Substitutions in a nanobody directed at a gammaproteobacterial orphan protein

The target was an orphan protein from Gammaproteobacteria: MNNIELSESGNKLAEEIDRLACDYHIKSDQHEILKWEASILWAKSKDLIEDCGLLETLKDSTLLSKWGSYLVKEIPEVAIKVEEFHQHYNRIKSR

Starting nanobody, numbered sequentially along the chain: DVQLQASGGGSVQAGGSLRLSCVASQNVDNFFEIGWYRQVPGSQRERVALIVGGKISYAGSVEGRFTISRDNAKNSIYLQMNNLKPEDSAVYYCRAFYRNLYWGQGTQVTVSS

Predicted complex (target, then binder):
């Protein structure tokens, strides 16, 4: 899967997750986490196409680790797709 | 659909202060990222100060001297620049990201020795 294909996949997943957030109360942890994850997926998908420095402040994996653990426990069906995307993204960016 | 208007640039002597403003066409909390970049002719734009997911981040060269803040009632962010150095001379841009990336027009900051 090349950068363009992975970017398109990330955008589509972000839209699905953004829509799923609407199924939860706006003040719930699930809503907040899903909106945050959708935003990260949009930012990473953009970064695959054009280096705009969007993720410079997110180089610290602590932020991603906090939300990833919560997703696995609370919304496991989403967590699998998100983890697969991030693994592909990291593989591309390590080259 | 998103518009950003930066202002407040000018000329000051080293050690001086300036405050930049950026007015957005919507609430600044709507953005995943909003903040300030700067560019010297012949170089790429570089990060200065950002609000990302509610957290503030500064470039090392400006930490302790620059402060980013927001005023949601005015759809605005600010950059307070203290103890300015000639190296801070640049065109300053505000930018925002949510789904798409948006840049404002630049405002010139010139710091003389």
């Amino acid at each position: 899967m090349n950068n363009i294909e992975l970017s398109e996949s990330g955008n589509k997943l972000a839209e699905e997750i953004d829509r799923l957030a609407c199924d939860y109360h706006i003040k719930s942890d699930q809503h907040e986490i899903l909106k945050w994850e959708a935003s990260i997926l949009w930012a990473k998908s953009k970064d695959l196409i054009e280096d705009c420095g969007l993720l410079e402040t997110l180089k610290d994996s602590t932020l991603l680790s906090k939300w990833g653990s919560y997703l696995v426990k609370e919304i496991p069906e989403v967590a699998i797709k998100v983890e697969e995307f991030h693994q592909h993204y990291n593989r591309i960016k390590s080259r | 659909d998103v518009q950003l208007q930066a202002s407040g640039g000018g000329s000051v002597q080293a050690g001086g202060s300036l405050r930049l403003s950026c007015v957005a066409s919507q609430n600044v909390d709507n953005f995943f990222e909003i903040g300030w970049y700067r560019q010297v002719p012949g170089s790429q734009r570089e990060r200065v100060a950002l609000i990302v997911g509610g957290k503030i981040s500064y470039a090392g060269s400006v930490e302790g001297r620059f402060t980013i803040s927001r005023d949601n009632a005015k759809n605005s962010i600010y950059l307070q620049m203290n103890n300015l150095k000639p190296e801070d001379s640049a065109v300053y841009y505000c930018r925002a990201f949510y789904r798409n990336l948006y840049w404002g027009q630049g405002t010139q900051v010139t710091v003389s020795s």

All structures and outcomes here are computed predictions, and none was checked by experiment.

1. L101I was predicted to impair binding severely compared with the starting design, which served as the first reference. Binder L101, in CDR3, had rested against target C52, whereas the mutant could not be placed reliably on the target. Isoleucine is similarly hydrophobic but branches closer to the backbone, so shape may have been the problem.

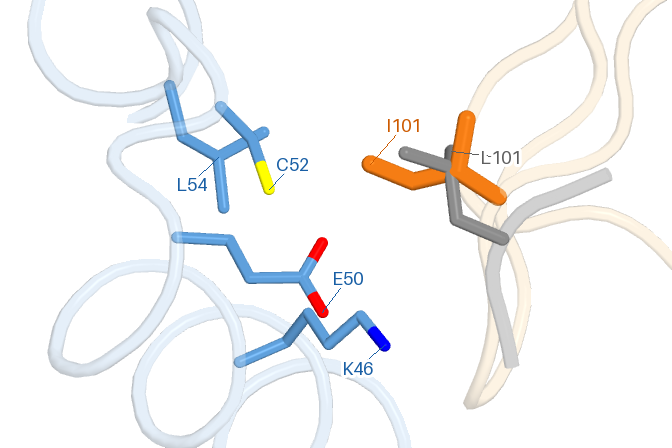
Binder L101I, with the old side chain gray, the new one orange, and target K46, E50, C52 and L54 blue. Throughout, dashed lines are the polar contacts of just the one model drawn; a bond that most other predictions lack is treated as absent in the text.

2. With G53E/R99W, the modelled interface deteriorated sharply, leaving no dependable binding mode. In CDR3, R99 had formed a salt bridge with target E15 and lain against target W42; in CDR2, G53 had only grazed target W36. Tryptophan cannot keep that salt bridge, and glutamate adds bulk and charge where there was no side chain, so either could have been responsible.

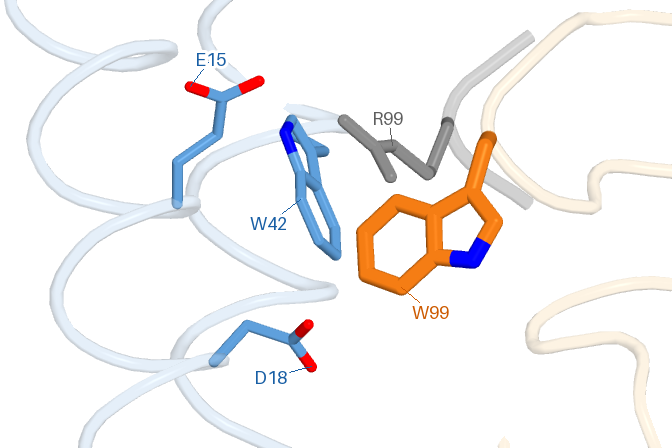
Binder R99W, laid onto the reference pose, with target E15, D18 and W42.

3. F97L/Y98A was predicted to be very damaging. Binder F97 had nestled among target W42, A43, K46 and L54, and its CDR3 neighbour Y98 had also leaned on W42. The mutant had no trustworthy placement. Removing both rings probably cost substantial packing, though their contributions could not be separated.

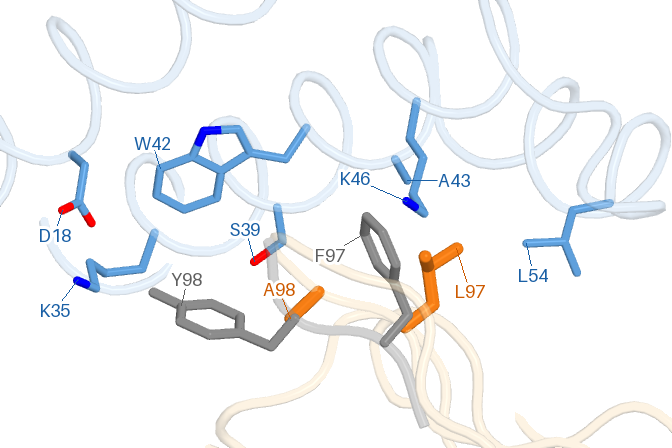
Binder F97L/Y98A with target D18, K35, S39, W42, A43, K46 and L54.

4. Y98L alone was predicted to be very harmful. The binder's tyrosine had touched target W42, and with leucine the geometry of the complex became uncertain. This suggested that a hydrophobic side chain was not enough here, and that the flat ring or its hydroxyl mattered.

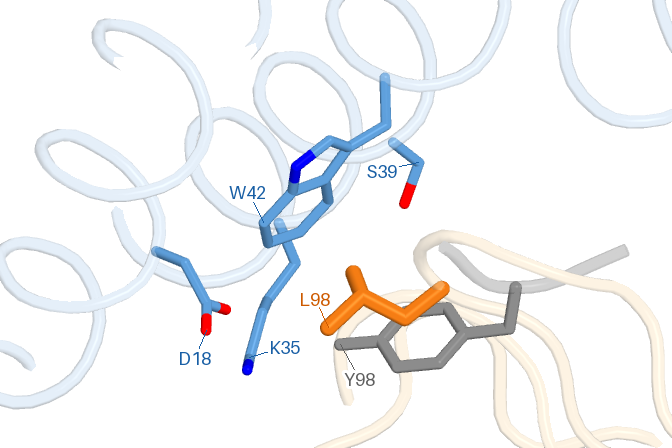
Binder Y98L beside target D18, K35, S39 and W42.

5. R95Q/Y98I was predicted to weaken binding greatly. In CDR3, R95 had hydrogen-bonded to the backbone of target C52, while Y98 met target W42; the mutant gave no convincing complex. Another aliphatic replacement for Y98 might have sufficed to explain this, so the effect of the shorter, neutral glutamine remained unknown.

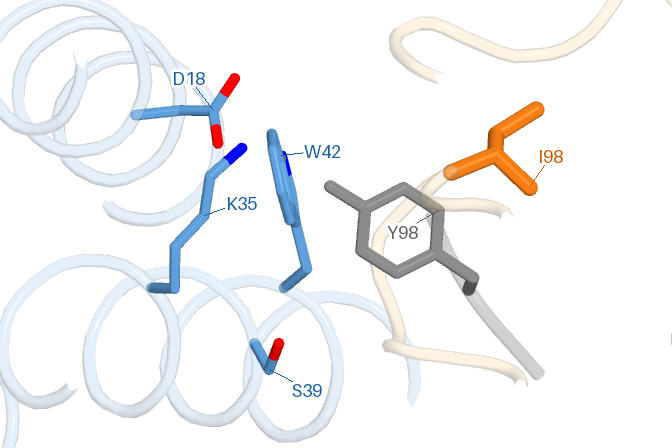
Binder Y98I beside target D18, K35, S39 and W42.

6. With N100D, the modelled interface improved greatly. Binder N100, in CDR3, had made no consistent contact, but aspartate formed a salt bridge with target K46. Being almost the same size as asparagine, it probably supplied a complementary charge without disturbing the loop's packing. N100D was carried forward, and this mutant became the reference.

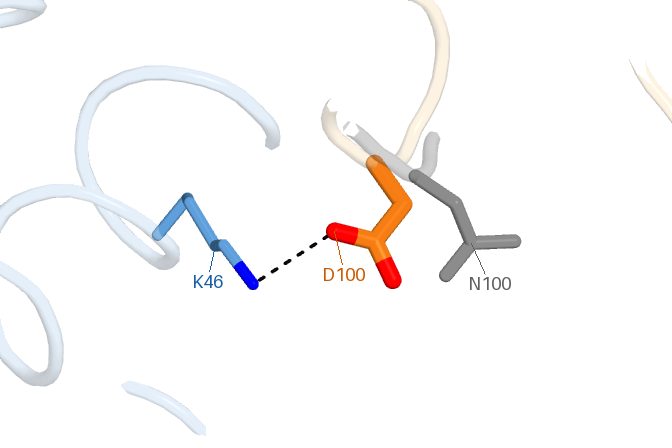
Binder N100D with target K46.

7. D100R was predicted to be highly damaging. The salt bridge to target K46 disappeared, and the binder's new arginine found no lasting partner. Reversing the charge next to a lysine probably exchanged attraction for repulsion.

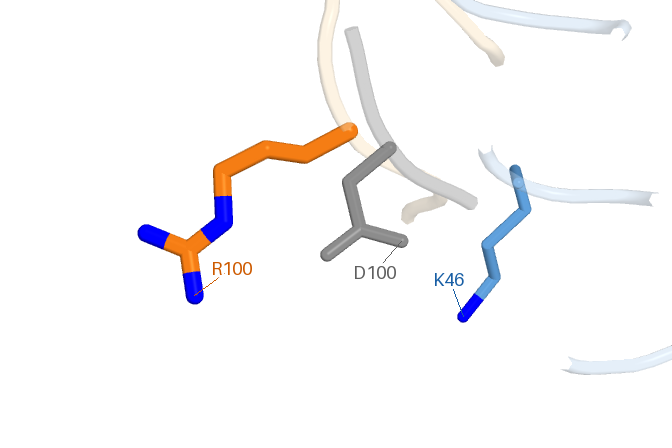
Binder D100R with target K46.

8. V52T/R99S was predicted to impair binding severely. In this reference, CDR2 residue V52 had touched target T57, while R99 lay against target W42 and paired with target D18 instead of E15. No reliable arrangement emerged for the mutant. Serine lacks arginine's reach and charge, and threonine makes a nonpolar contact more polar, so both may have contributed.

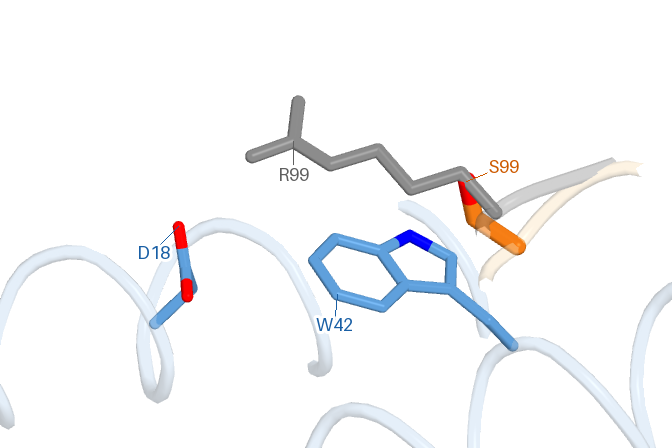
Binder R99S, superimposed on the reference pose, with target D18 and W42.

9. D100L made the modelled interface much worse. Leucine could not reproduce the binder aspartate's salt bridge with target K46, and the nanobody's position became uncertain. Together with the asparagine and arginine results, this pointed to negative charge as the useful property at position 100.

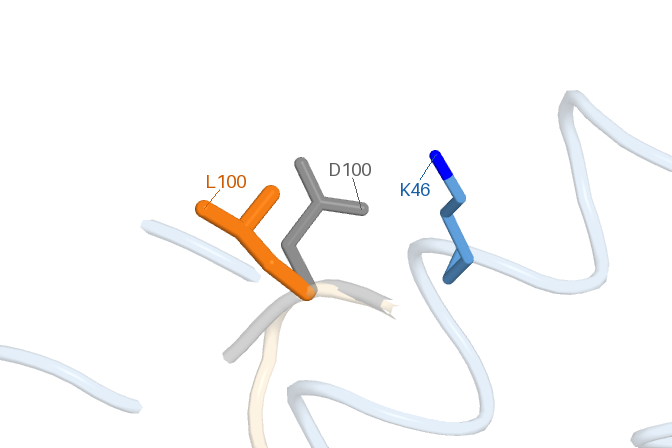
Binder D100L, overlaid on the reference pose, with target K46.

10. F32M was predicted to be very harmful. In CDR1, F32 had covered a largely hydrophobic patch of target W36, S39, I40, A43, T57 and L58, and with methionine no credible complex was obtained. A flexible chain probably could not fill this space between helices as a rigid ring did.

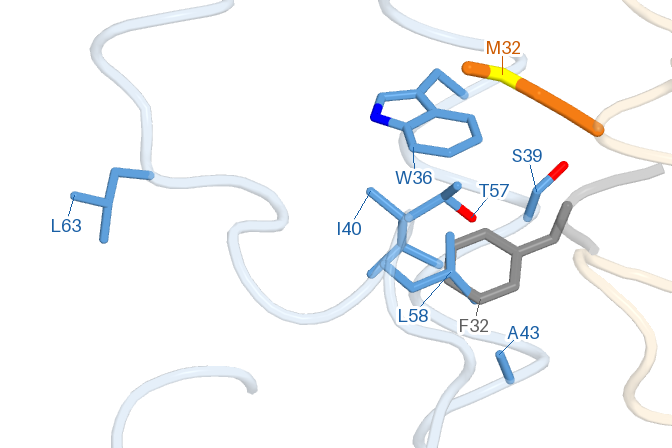
Binder F32M among target W36, S39, I40, A43, T57, L58 and L63.

11. The modelled interface also deteriorated greatly with F32A. Of the broad patch under the binder's phenylalanine, alanine reached only target S39. The nanobody shifted, bringing its N30 against target K35 and taking its L101 off target C52. The ring thus seemed to help set the orientation of the whole binder.

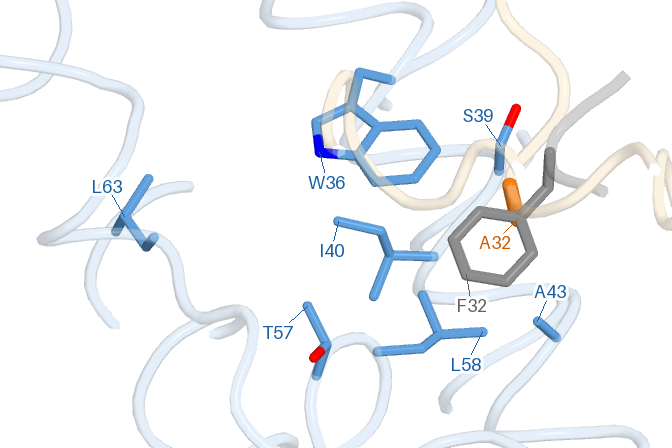
Binder F32A among target W36, S39, I40, A43, T57, L58 and L63.

12. F97Y was predicted to be severely damaging. Binder F97 had fitted against target W42, A43, K46 and L54, and adding just a hydroxyl left the binding mode unresolved. The site may have lacked either room for that group or a hydrogen-bond partner to offset its burial.

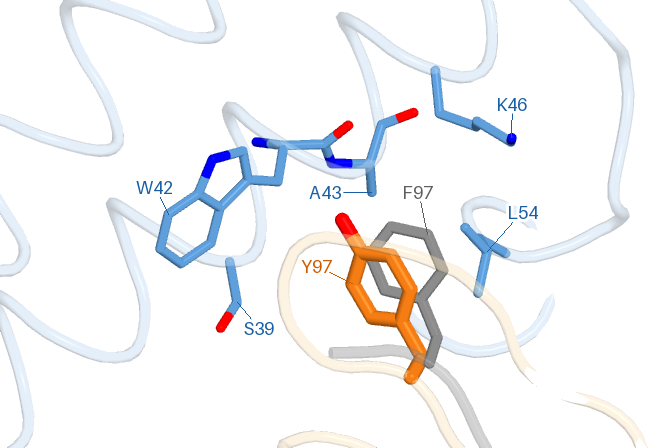
Binder F97Y with target S39, W42, A43, K46 and L54.

13. E33L was predicted to impair binding greatly. This CDR1 glutamate had only brushed target L54 and T57, yet the leucine mutant could not be positioned with any certainty. Such light contacts did not explain so large an effect.

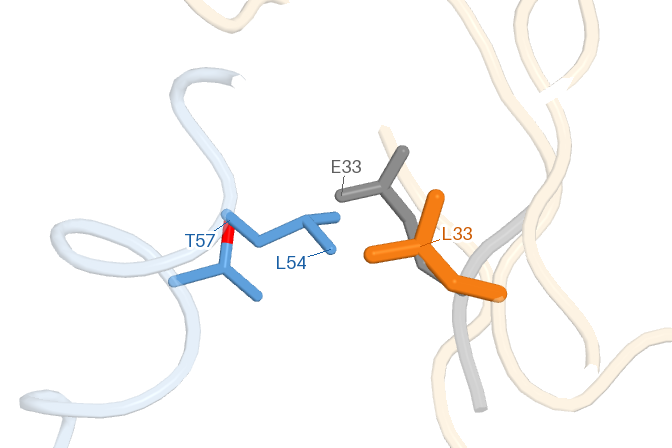
Binder E33L with target L54 and T57.

14. With R99F, the modelled interface worsened drastically, and no well-defined complex remained. The binder's arginine had combined a salt bridge to target D18 with packing against target W42. Phenylalanine could in principle offer only the packing, which suggested that the charge mattered, consistent with the tryptophan and serine mutants.

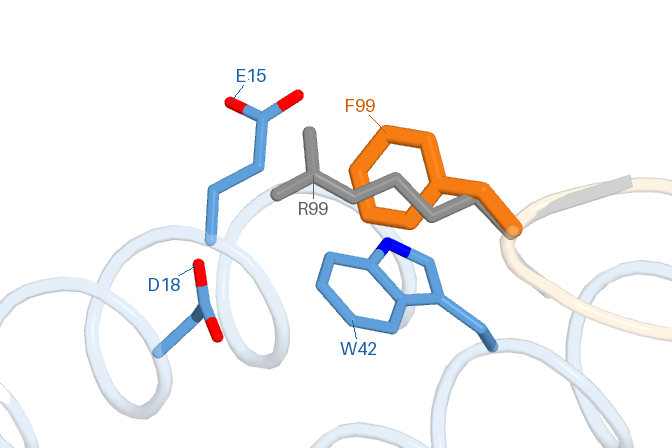
Binder R99F, laid onto the reference pose, with target E15, D18 and W42.

15. D29Y/N30F was predicted to be advantageous. Neither original CDR1 residue had held a steady contact. Now Y29 lay against target E32 and hydrogen-bonded to it, while F30 packed with target H31, E32, K35 and W36 and made a backbone hydrogen bond to target S39. Binder F32 also gained target L54 while losing W36 and S39. The rings probably helped by covering more of the helix, although neither substitution was tried alone. Both joined N100D in the new reference.

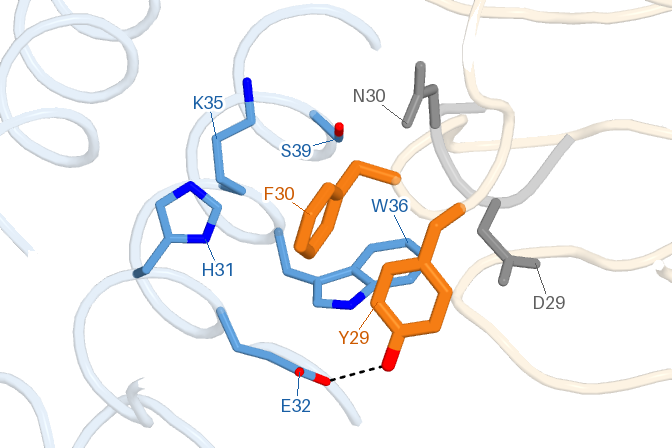
Binder D29Y/N30F with target H31, E32, K35, W36 and S39.

16. F31Y/F32T was predicted to be highly detrimental. Binder F31 had only skimmed target W36, whereas F32 had sat against target I40, A43, L54, T57 and L58. The mutant had no reliable orientation. Given the methionine and alanine results, losing the F32 ring was the likelier cause, but an effect of F31Y could not be excluded.

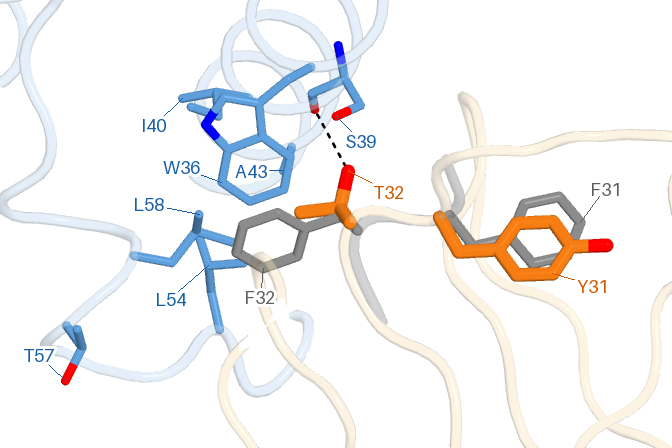
Binder F31Y/F32T with target W36, S39, I40, A43, L54, T57 and L58.

17. F30L was predicted to impair binding. The binder's phenylalanine had spread across target H31, E32, K35 and W36, but leucine scarcely reached K35, and the backbone hydrogen bond to target S39 was gone. Binder F32 regained target W36 and S39, while binder Y98 lost target W42. The broad ring at position 30 therefore appeared to contribute in its own right.

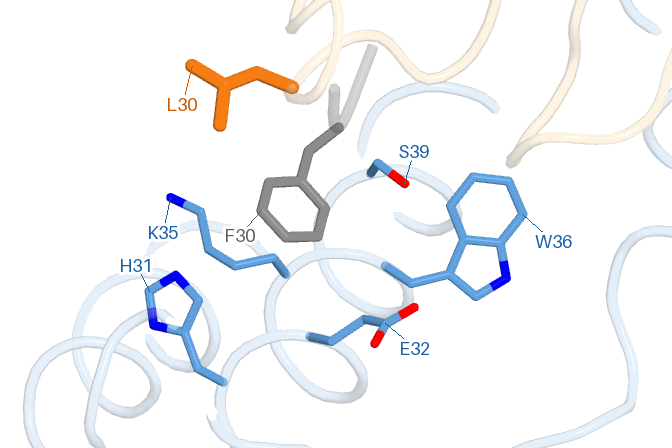
Binder F30L with target H31, E32, K35, W36 and S39.

18. With K55L/F97L, the modelled interface deteriorated. Binder L97 kept target A43 and K46 and picked up C52, but lost W42 and L54. In CDR2, L55 made only glancing contact with target L63, where lysine had made no steady contact. New packing of binder F32 on target S39 and binder D100 on target K46 did not compensate. The missing F97 ring was a plausible cause, though this pair did not isolate it.

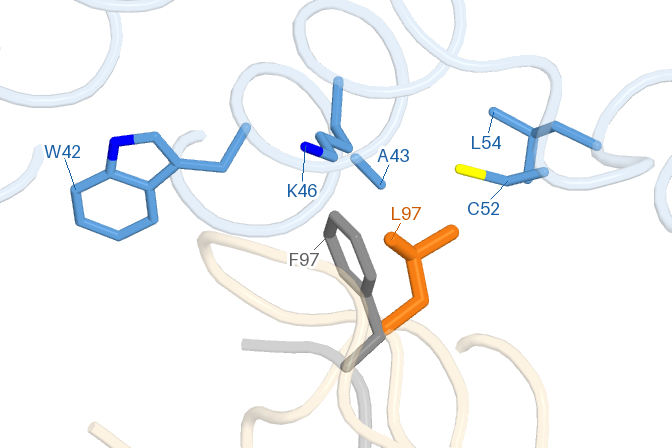
Binder F97L with target W42, A43, K46, C52 and L54.

The best design overall carried D29Y/N30F/N100D, gave a confidently modelled interface, and was predicted to bind far better than the starting nanobody: DVQLQASGGGSVQAGGSLRLSCVASQNVYFFFEIGWYRQVPGSQRERVALIVGGKISYAGSVEGRFTISRDNAKNSIYLQMNNLKPEDSAVYYCRAFYRDLYWGQGTQVTVSS

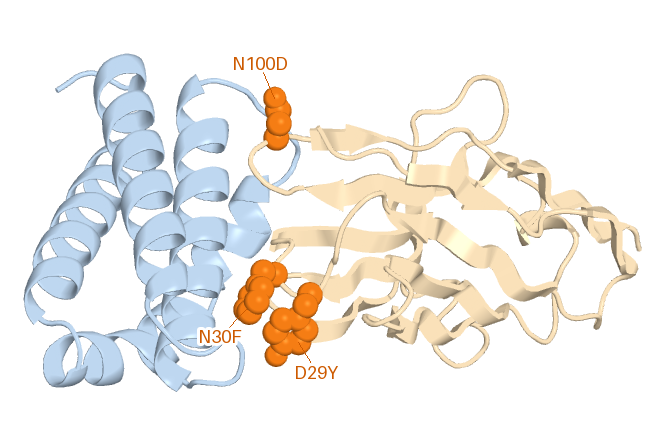
The whole final complex, with the target pale blue, the binder pale orange, and the side chains changed by D29Y/N30F/N100D as orange spheres.

Against this mostly helical site, the predictions favored aromatic packing supported by matched charges. They preferred phenylalanine at binder position 32, against target I40, A43, L54, T57 and L58, and at 97, against target W42, A43, K46 and L54, with tyrosine at 98 also meeting W42. Binder Y29 and F30 extended that coverage along the target helix from H31 to S39. The favored charges were arginine at binder position 99, facing target E15 or D18, and aspartate at 100, facing target K46. Around these, the best design retained binder R95 and L101 at target C52, and binder V52 at target T57, although R95 and V52 were never changed alone.

The predictions argued against replacing the binder's interface rings with smaller or flexible side chains, adding a hydroxyl at 97, or removing the charge at 99 or 100. They also disfavored the conservative L101I and the swap of the lightly contacting E33 for leucine. The predicted gains came from keeping the established contact residues and giving complementary side chains to neighbouring loop positions that had no steady partner.